The surface covered by the starting nanobody lay on a Rid family hydrolase from Mycobacteriales. It comprised a helix bearing both aliphatic and charged side chains, a neighbouring stretch near the N terminus, and the base of the C-terminal tail.

Target sequence: MFSNARVVGDQFFLSGMHAGGPDGIVGGADPYRQAVEAFRRVRVLTEACGATVADIVVLRIYLTDIADKAAVGRARSEVFTGAAPCSTLVEVSGLVDPGLTVEIEAQGVAHGVRAAGQNIPF

Starting nanobody: QVQLQESGGGLVQAGGSLRLSCAASGSTSSIFTMGWYRQAPGKEREFVAAIFLDGILRYADSVKGRFTISRDNAKNTVYLQMNSLKPEDTAVYYCAVLDTSSGFKRYWGQGTQVTVSS

Predicted complex (target, then binder):
Amino acid sequence: MFSNARVVGDQFFLSGMHAGGPDGIVGGADPYRQAVEAFRRVRVLTEACGATVADIVVLRIYLTDIADKAAVGRARSEVFTGAAPCSTLVEVSGLVDPGLTVEIEAQGVAHGVRAAGQNIPF
Amino acid sequence: QVQLQESGGGLVQAGGSLRLSCAASGSTSSIFTMGWYRQAPGKEREFVAAIFLDGILRYADSVKGRFTISRDNAKNTVYLQMNSLKPEDTAVYYCAVLDTSSGFKRYWGQGTQVTVSS
Repeated sequence: MFSNARVVGDQFFLSGMHAGGPDGIVGGADPYRQAVEAFRRVRVLTEACGATVADIVVLRIYLTDIADKAAVGRARSEVFTGAAPCSTLVEVSGLVDPGLTVEIEAQGVAHGVRAAGQNIPF
Repeated sequence: QVQLQESGGGLVQAGGSLRLSCAASGSTSSIFTMGWYRQAPGKEREFVAAIFLDGILRYADSVKGRFTISRDNAKNTVYLQMNSLKPEDTAVYYCAVLDTSSGFKRYWGQGTQVTVSS
């Protein structure tokens, strides 16, 4: 048993998200499409914590094949259009399902939930 | 599938109180968080409050100290107690749940109107 997310003070910590599920792997063998789904799940969890992806500070990206970094990097750039989070991307020997090619862990700080359209000074 | 039914909206004078309810039904065993969002005319939908499965609470700064979120786990119902209401709280209030079992789906209720008159 584990939590999909934890909130401690203003900080949020997300479990690693991947494209797997009860109906198989979203995106099949395509690492770009798997990353798009994994990032969609990151966004949904972030929003459930009362934050936005702009509040993400750190990403950790785990690949089963480092050759996929460009495809996964493309999916990342589609999500983070402003100041990008810190990001570590590494190859690992496997993920929980042999068909998974990418897993994405995120954490961040919800700077006192802000109304839409307001800029937070940084 | 999760179905959401909000209730408790209405017209109230500034300084007054309302209590919103949202009952979840259907496949509710994997609901991770239940919460409230609101949308005023001409504005984007904004976060109001959420309660997590482990009981952790989150509030928007604009409602802290005035609004209280709570949950009845036996009824799969979340409540929003809104005290010291201001005209700025006028909006359609939406219940939202995140279900993590079926592709991480967020479900929305149909909304309930809250109007705070001066």

All structures and binding outcomes here were computed, and none was measured. Residues are numbered sequentially along each chain, not by an antibody scheme. Each candidate carried mutations made in the best nanobody so far, called the parent.

Incorporating G103→D + F104→S was predicted to reduce affinity. In the parent's CDR3, the F104 ring lay against target N4, M17, R41 and L45, while the backbone at both positions hydrogen-bonded to target R40. The candidate could not be placed reliably. Serine would fill little of the ring's space, although the aspartate may also have contributed.

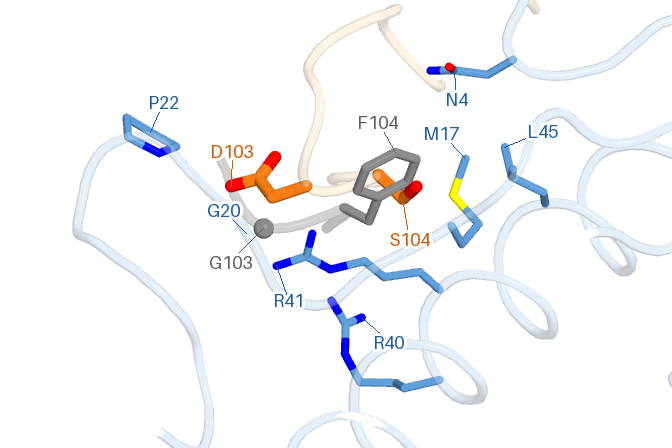
G103→D + F104→S near target N4, M17, R40, R41 and L45, with old side chains in gray, new ones in orange and target residues in blue. The close-ups each come from a single predicted structure, whose polar contacts are dashed; the text counts only contacts that most of the models share.

All told, the T100→N candidate was computed to bind the target more weakly. T100 in CDR3 had touched target N4 and hydrogen-bonded to it, and no dependable pose emerged with asparagine. Since both side chains can form hydrogen bonds, that ability alone was apparently insufficient.

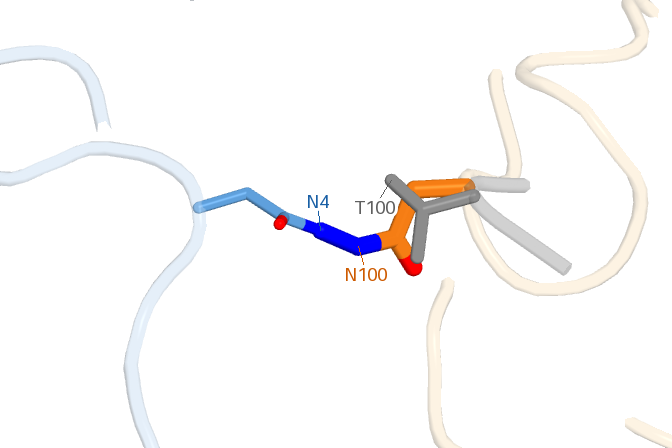
T100→N beside target N4.

The binder with D54→S was expected to bind less avidly than the parent. D54 in CDR2 had formed a salt bridge with target R6, which neutral serine cannot reproduce. The candidate's placement was uncertain, but the missing charge pair offered a plausible explanation.

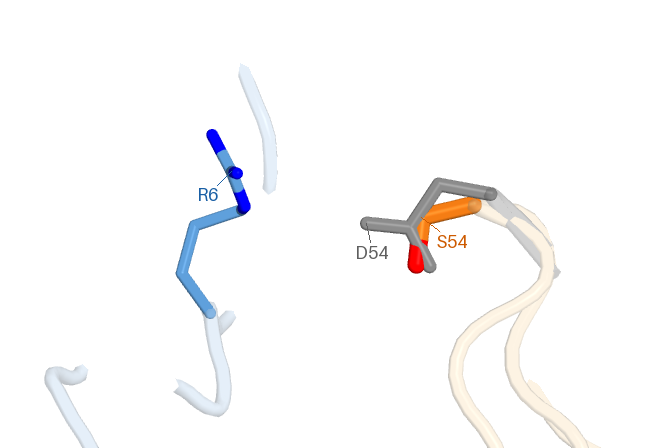
D54→S beside target R6, with the candidate laid onto the parent's pose.

With F52→H + L98→K, the binder's predicted hold on the target loosened. F52 in CDR2 had rested on target V7 and C49, and L98 in CDR3 on target V44, L45 and A48. No convincing complex resulted. Both mutations brought polar groups to nonpolar surfaces, where shedding water is poorly repaid, so either could have been responsible.

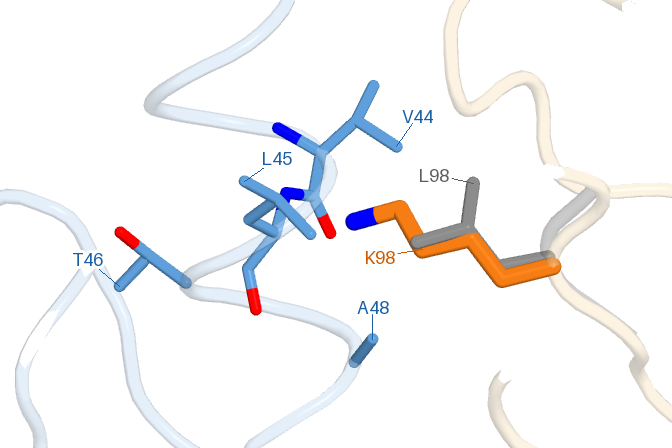
L98→K overlaid on the parent's pose, near target V44, L45 and A48.

Relative to the parent, F32→D was predicted to bind better, and it was carried forward. The CDR1 phenylalanine had contacted target N4, A5 and L45, whereas aspartate hydrogen-bonded to N4, whose amide is a natural partner for a carboxylate. Binder R106 gained contact with target V44, but binder L98 left target V44 and L45, and binder T100 lost its hydrogen bond to target N4. This mixed exchange did not clearly explain the gain.

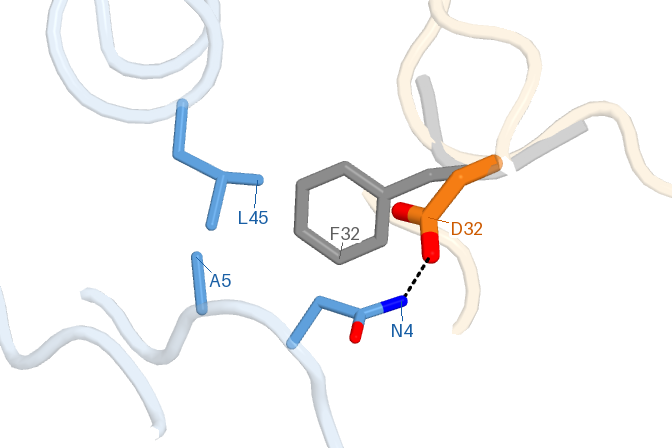
F32→D among target N4, A5 and L45.

When the binder took on R58→L + T100→K, its modelled engagement with the target was enhanced, and this candidate became the parent. R58 in CDR2 had made a salt bridge to target D10 and a hydrogen bond to the backbone of target C49. Leucine instead settled among target V7, C49, V113, R114 and A115, a largely nonpolar setting. Binder K100 lay against target N4, which threonine had by then only grazed.

The pose shifted, and binder L57 and Y59 formed backbone hydrogen bonds with the backbones of target A116 and R114, respectively, as neighbouring β-strands do. Binder F52 reached target A5, while binder R106 lost its packing against target V44 and E47. Leucine may have let the tail lie alongside CDR2, but neither mutation was tested alone.

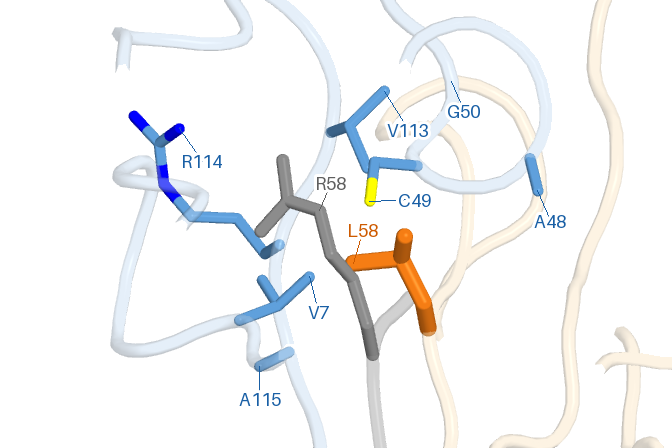
R58→L among target V7, C49, V113, R114 and A115.

Incorporating Y59→M + G103→E was predicted to reduce affinity sharply. Besides its backbone bond to target R114, binder Y59 had leaned on target A116, and the backbone of binder G103 had bonded to target R40 and R41. The candidate had no trustworthy pose. Glutamate might seem suited to those arginines, but glycine permits backbone shapes that other residues resist. Losing that freedom or the tyrosine ring could have been costly.

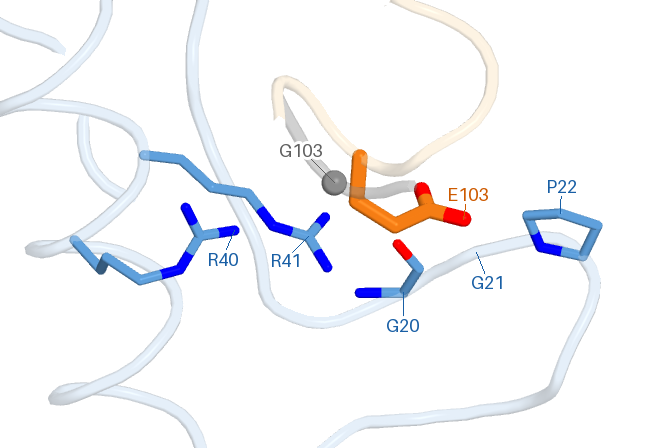
G103→E near target P22, R40 and R41.

Overall, the F52→I + S101→I candidate was computed to bind far more weakly. Binder F52 had contacted target A5 and C49, while S101 in CDR3 had merely brushed target P22. Isoleucine is hydrophobic but branches close to the backbone, and may have fitted poorly in place of either a flat ring or a small serine. Without a reliable pose, the cause remained open.

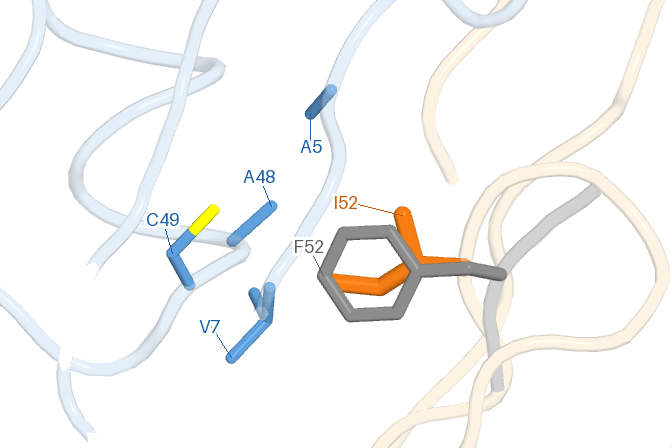
F52→I superimposed on the parent's pose, near target A5, V7, A48 and C49.

The binder with F52→M + D54→K was expected to bind much less avidly than the parent. Methionine replaced the ring that met target A5 and C49. Lysine reversed the charge of a residue that had paired with target R6 and, through its backbone, bonded to target Q118. Repulsion from that arginine was plausible, though the placement was uncertain and the two effects inseparable.

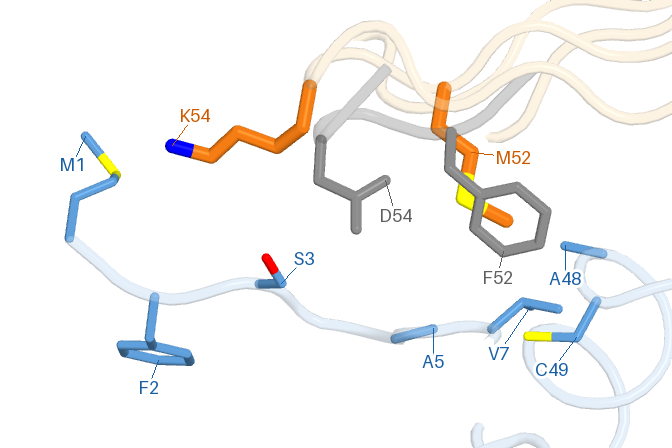
F52→M + D54→K with target residues including A5, V7, A48 and C49.

With G55→R + F104→Y, the binder's predicted hold loosened greatly. G55 in CDR2 had paired backbone to backbone with target N119, and binder F104 had still occupied its site among target N4, M17, R41 and L45. No dependable pose was found. Arginine might have crowded the tail, and the tyrosine hydroxyl might have disturbed the ring's fit.

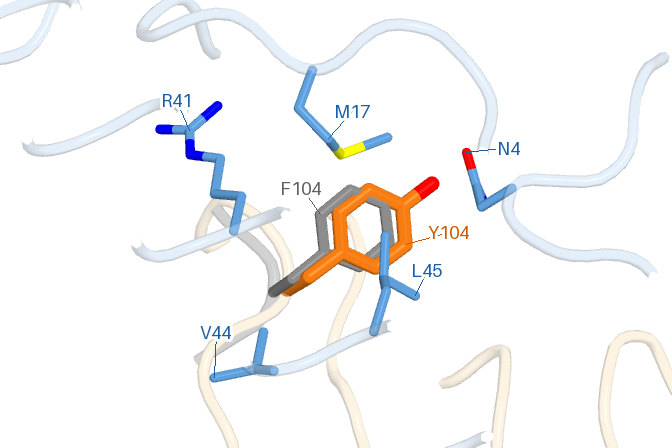
F104→Y laid onto the parent's pose, among target N4, M17, R41 and L45.

Relative to the parent, L57→V + L98→H was predicted to bind far worse. In CDR2, valine kept the backbone bond to target A116, but its packing moved from target N119 to A116. Binder H98 touched target V44 and A48, where leucine had touched V44 and L45. Elsewhere, binder K64 met target R114, and binder F104 lost target R41. A shorter reach along the tail and a polar ring on the nonpolar helix face were both possible causes.

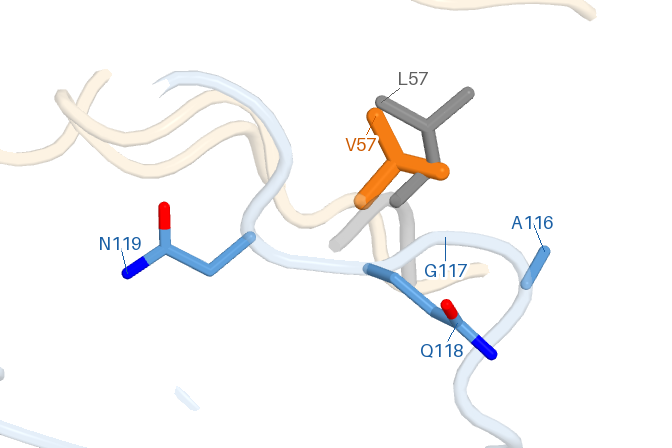
L57→V alongside target A116, G117, Q118 and N119.

When the binder took on F104→Y alone, its modelled engagement was severely impaired. The only addition was a hydroxyl on the ring lodged among target N4, M17, R41 and L45, yet the complex could no longer be placed with confidence. In this parent the site apparently accommodated that group poorly, so the earlier double mutation gave no separate verdict on G55→R.

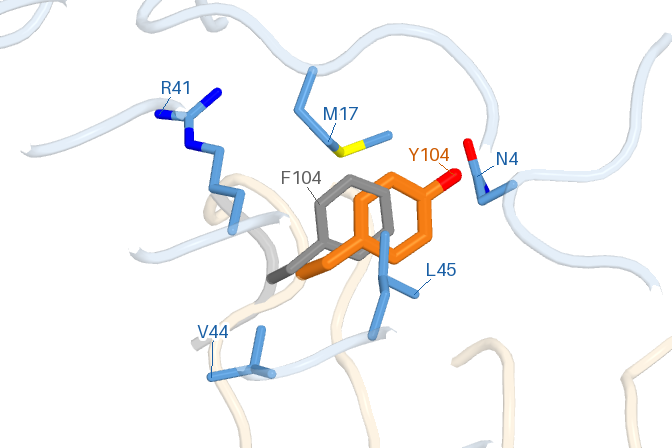
F104→Y overlaid on the parent's pose, with target N4, M17, R41, V44 and L45.

Incorporating G55→Y + L58→M was predicted to lower affinity greatly. Tyrosine added bulk where the binder's backbone had met target N119, and flexible methionine replaced the branched leucine seated between target V7, C49 and the tail. Either might have unsettled the pairing along CDR2, but no reliable pose was available to show it.

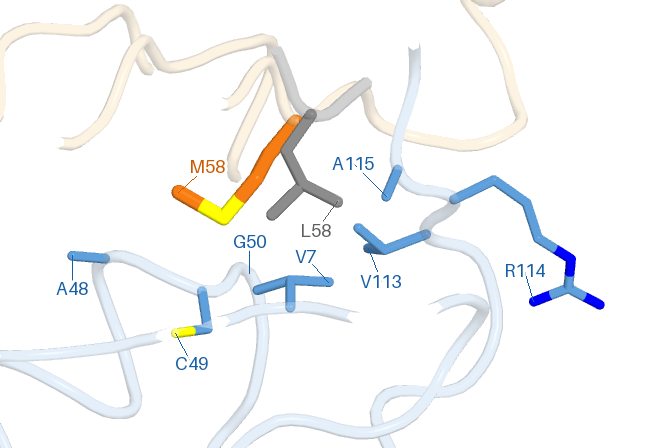
L58→M superimposed on the parent's pose, near target V7, C49, V113 and A115.

All told, the D32→F + L53→S candidate was computed to bind far more strongly, and it became the parent. Restoring the original phenylalanine traded the hydrogen bond to target N4 for packing against target N4, A5 and L45. L53 in CDR2 had made no lasting contact, whereas serine lay against F122, the target's last residue, and paired with its backbone. Framework N73 also bonded to the backbone of target P121, and binder F52 moved from target A5 to A48.

The smaller serine may have made room for the end of the tail, although its share was not isolated. Aspartate had earlier been preferred at binder position 32, so the value of the returning ring remained uncertain.

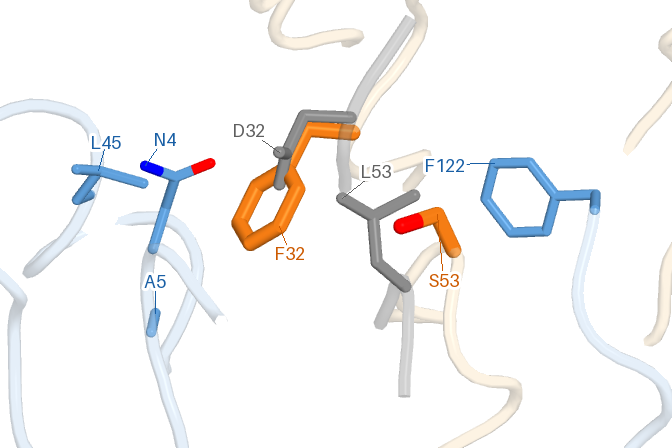
D32→F + L53→S with target N4, A5, L45 and F122.

The binder with R106→G was expected to bind far less avidly than the parent. This CDR3 arginine had lain against target V44 and formed a salt bridge with target E47. Glycine only skimmed target I120 and P121 in a shifted pose. Although binder D54 regained its salt bridge to target R6, binder T33, Y37 and F47 lost target A48, E47 and G50, respectively. The arginine thus appeared to hold the nanobody in register on the helix.

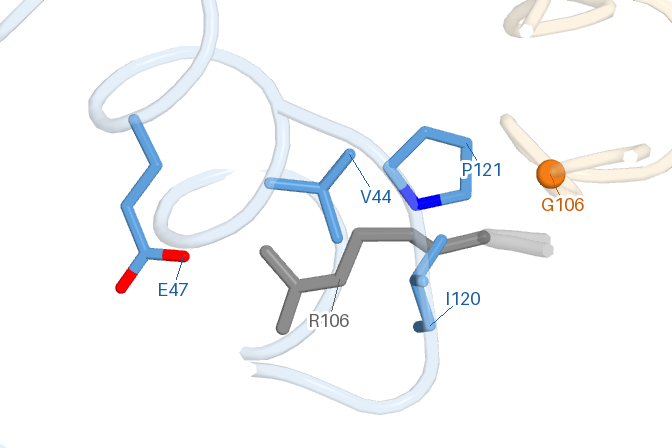
R106→G with target V44, E47, I120 and P121.

With F104→Y made in this newer parent, the binder's predicted hold was essentially unchanged, and the mutation was not kept. Tyrosine preserved the ring's contacts and the backbone bond to target R40, and added a hydrogen bond to target N4, while binder K100 lost its own bond to that residue. Binder D54 paired with target R6, but binder F32 and T33 lost target A5 and A48, respectively. Gains and losses seemed to cancel. Perhaps the more extensive grip on the tail let this parent tolerate the hydroxyl.

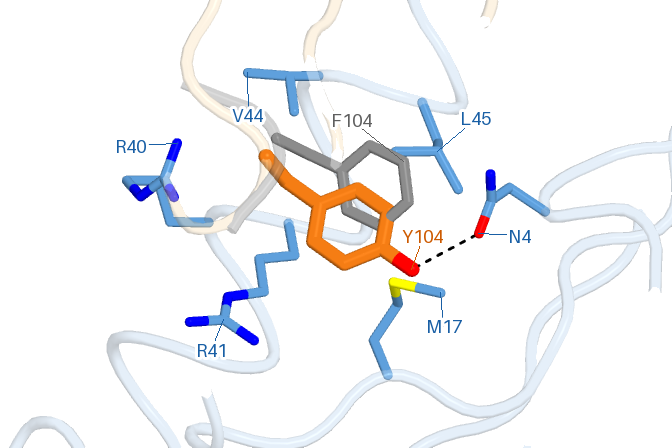
F104→Y among target N4, M17, R40, R41 and L45.

Relative to the parent, T33→R + L58→A was predicted to bind much worse. T33 in CDR1 had sat against target A48, and binder L58 against target V7, C49 and A115. The candidate found no convincing pose. Arginine may have overfilled the first site, or alanine left a hollow in the second.

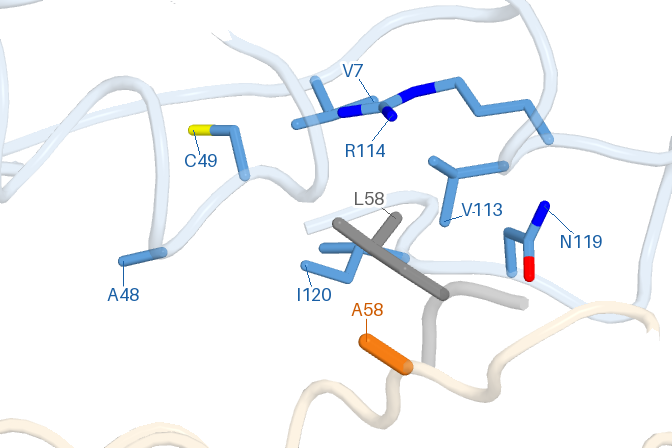
L58→A near target V7, C49, V113 and R114.

When the binder took on G55→V + I56→Y, its modelled engagement was greatly impaired. Valine lost glycine's backbone bond to target N119. In CDR2, I56 had touched target Q118, whereas tyrosine packed against target R6 and V7 and hydrogen-bonded to both. Meanwhile binder S53 parted from target F122, and binder T33 from target A48. The new contacts apparently could not repay the release of the tail's end.

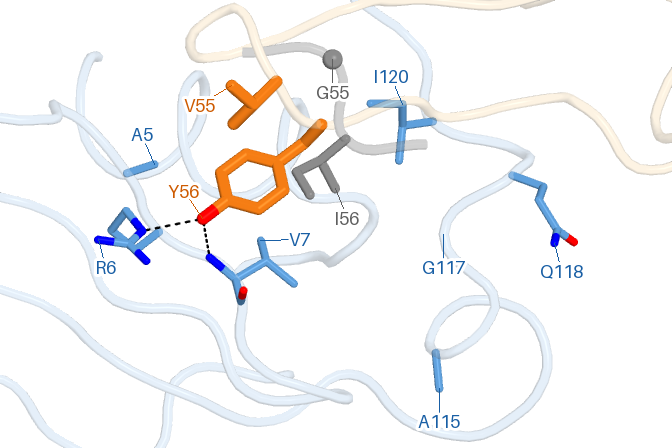
G55→V + I56→Y near target R6, V7 and Q118.

Incorporating T33→V + L58→R was predicted to cut affinity steeply. In a shifted pose, valine met target F122 instead of A48, and arginine retained target V7 but lost C49 and A115. Binder R106 also reached target F122, while binder F32, Y37 and F47 lost target A5, E47 and G50, respectively. Returning a charge to leucine's nonpolar seat was a plausible cause, though valine could not be excluded.

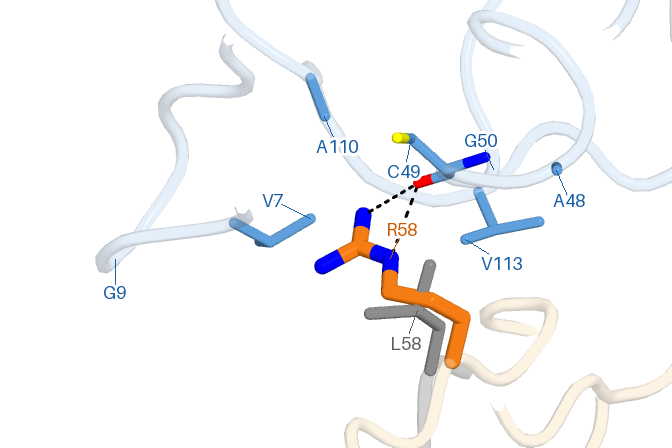
L58→R near target V7, C49, G50 and V113.

The best design overall was the candidate produced by D32→F + L53→S. Because position 32 had reverted, it differed from the start only by L53→S + R58→L + T100→K. Its interface was modelled with confidence, and it was predicted to bind far better than the starting nanobody.

Final nanobody: QVQLQESGGGLVQAGGSLRLSCAASGSTSSIFTMGWYRQAPGKEREFVAAIFSDGILLYADSVKGRFTISRDNAKNTVYLQMNSLKPEDTAVYYCAVLDKSSGFKRYWGQGTQVTVSS

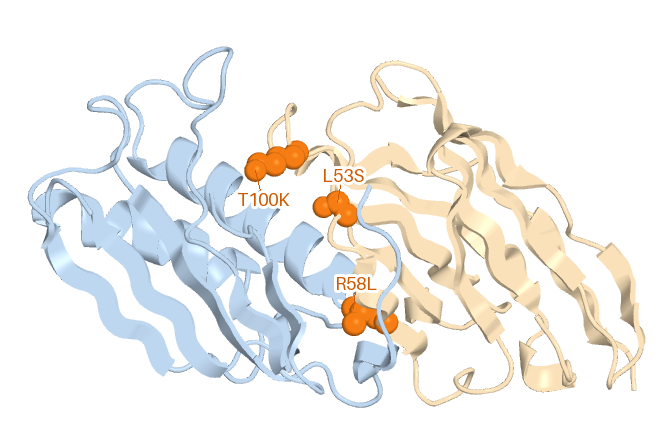
The whole final complex, with the target in pale blue, the binder in pale orange and the side chains that differ from the start as orange spheres.

On the target's helix and N-terminal stretch, the predictions favored hydrophobic binder side chains bordered by polar anchors: F52 against target A48 and C49, L98 against target V44, L45 and A48, and F104 among target N4, M17, R41 and L45. Beside them, binder R106 paired with target E47, the backbone of binder G103 met target R40 and R41, and binder K100 bonded to target N4. Single mutations supported keeping D54 and R106. Tyrosine at binder position 104 was tolerated in only one parent, and position 32 showed no settled preference.

Along the target's tail, the predictions favored a CDR2 that paired backbone to backbone through S53, G55, L57 and Y59, with small residues at 53 and 55 and leucine at 58 against target V7, C49 and A115. They disfavored candidates that put side chains on binder G55 or G103, replaced the ring at 52 or the leucine at 58, or brought polar groups to 98. Those warnings came from paired mutations, and so applied more firmly to the combinations than to any one residue.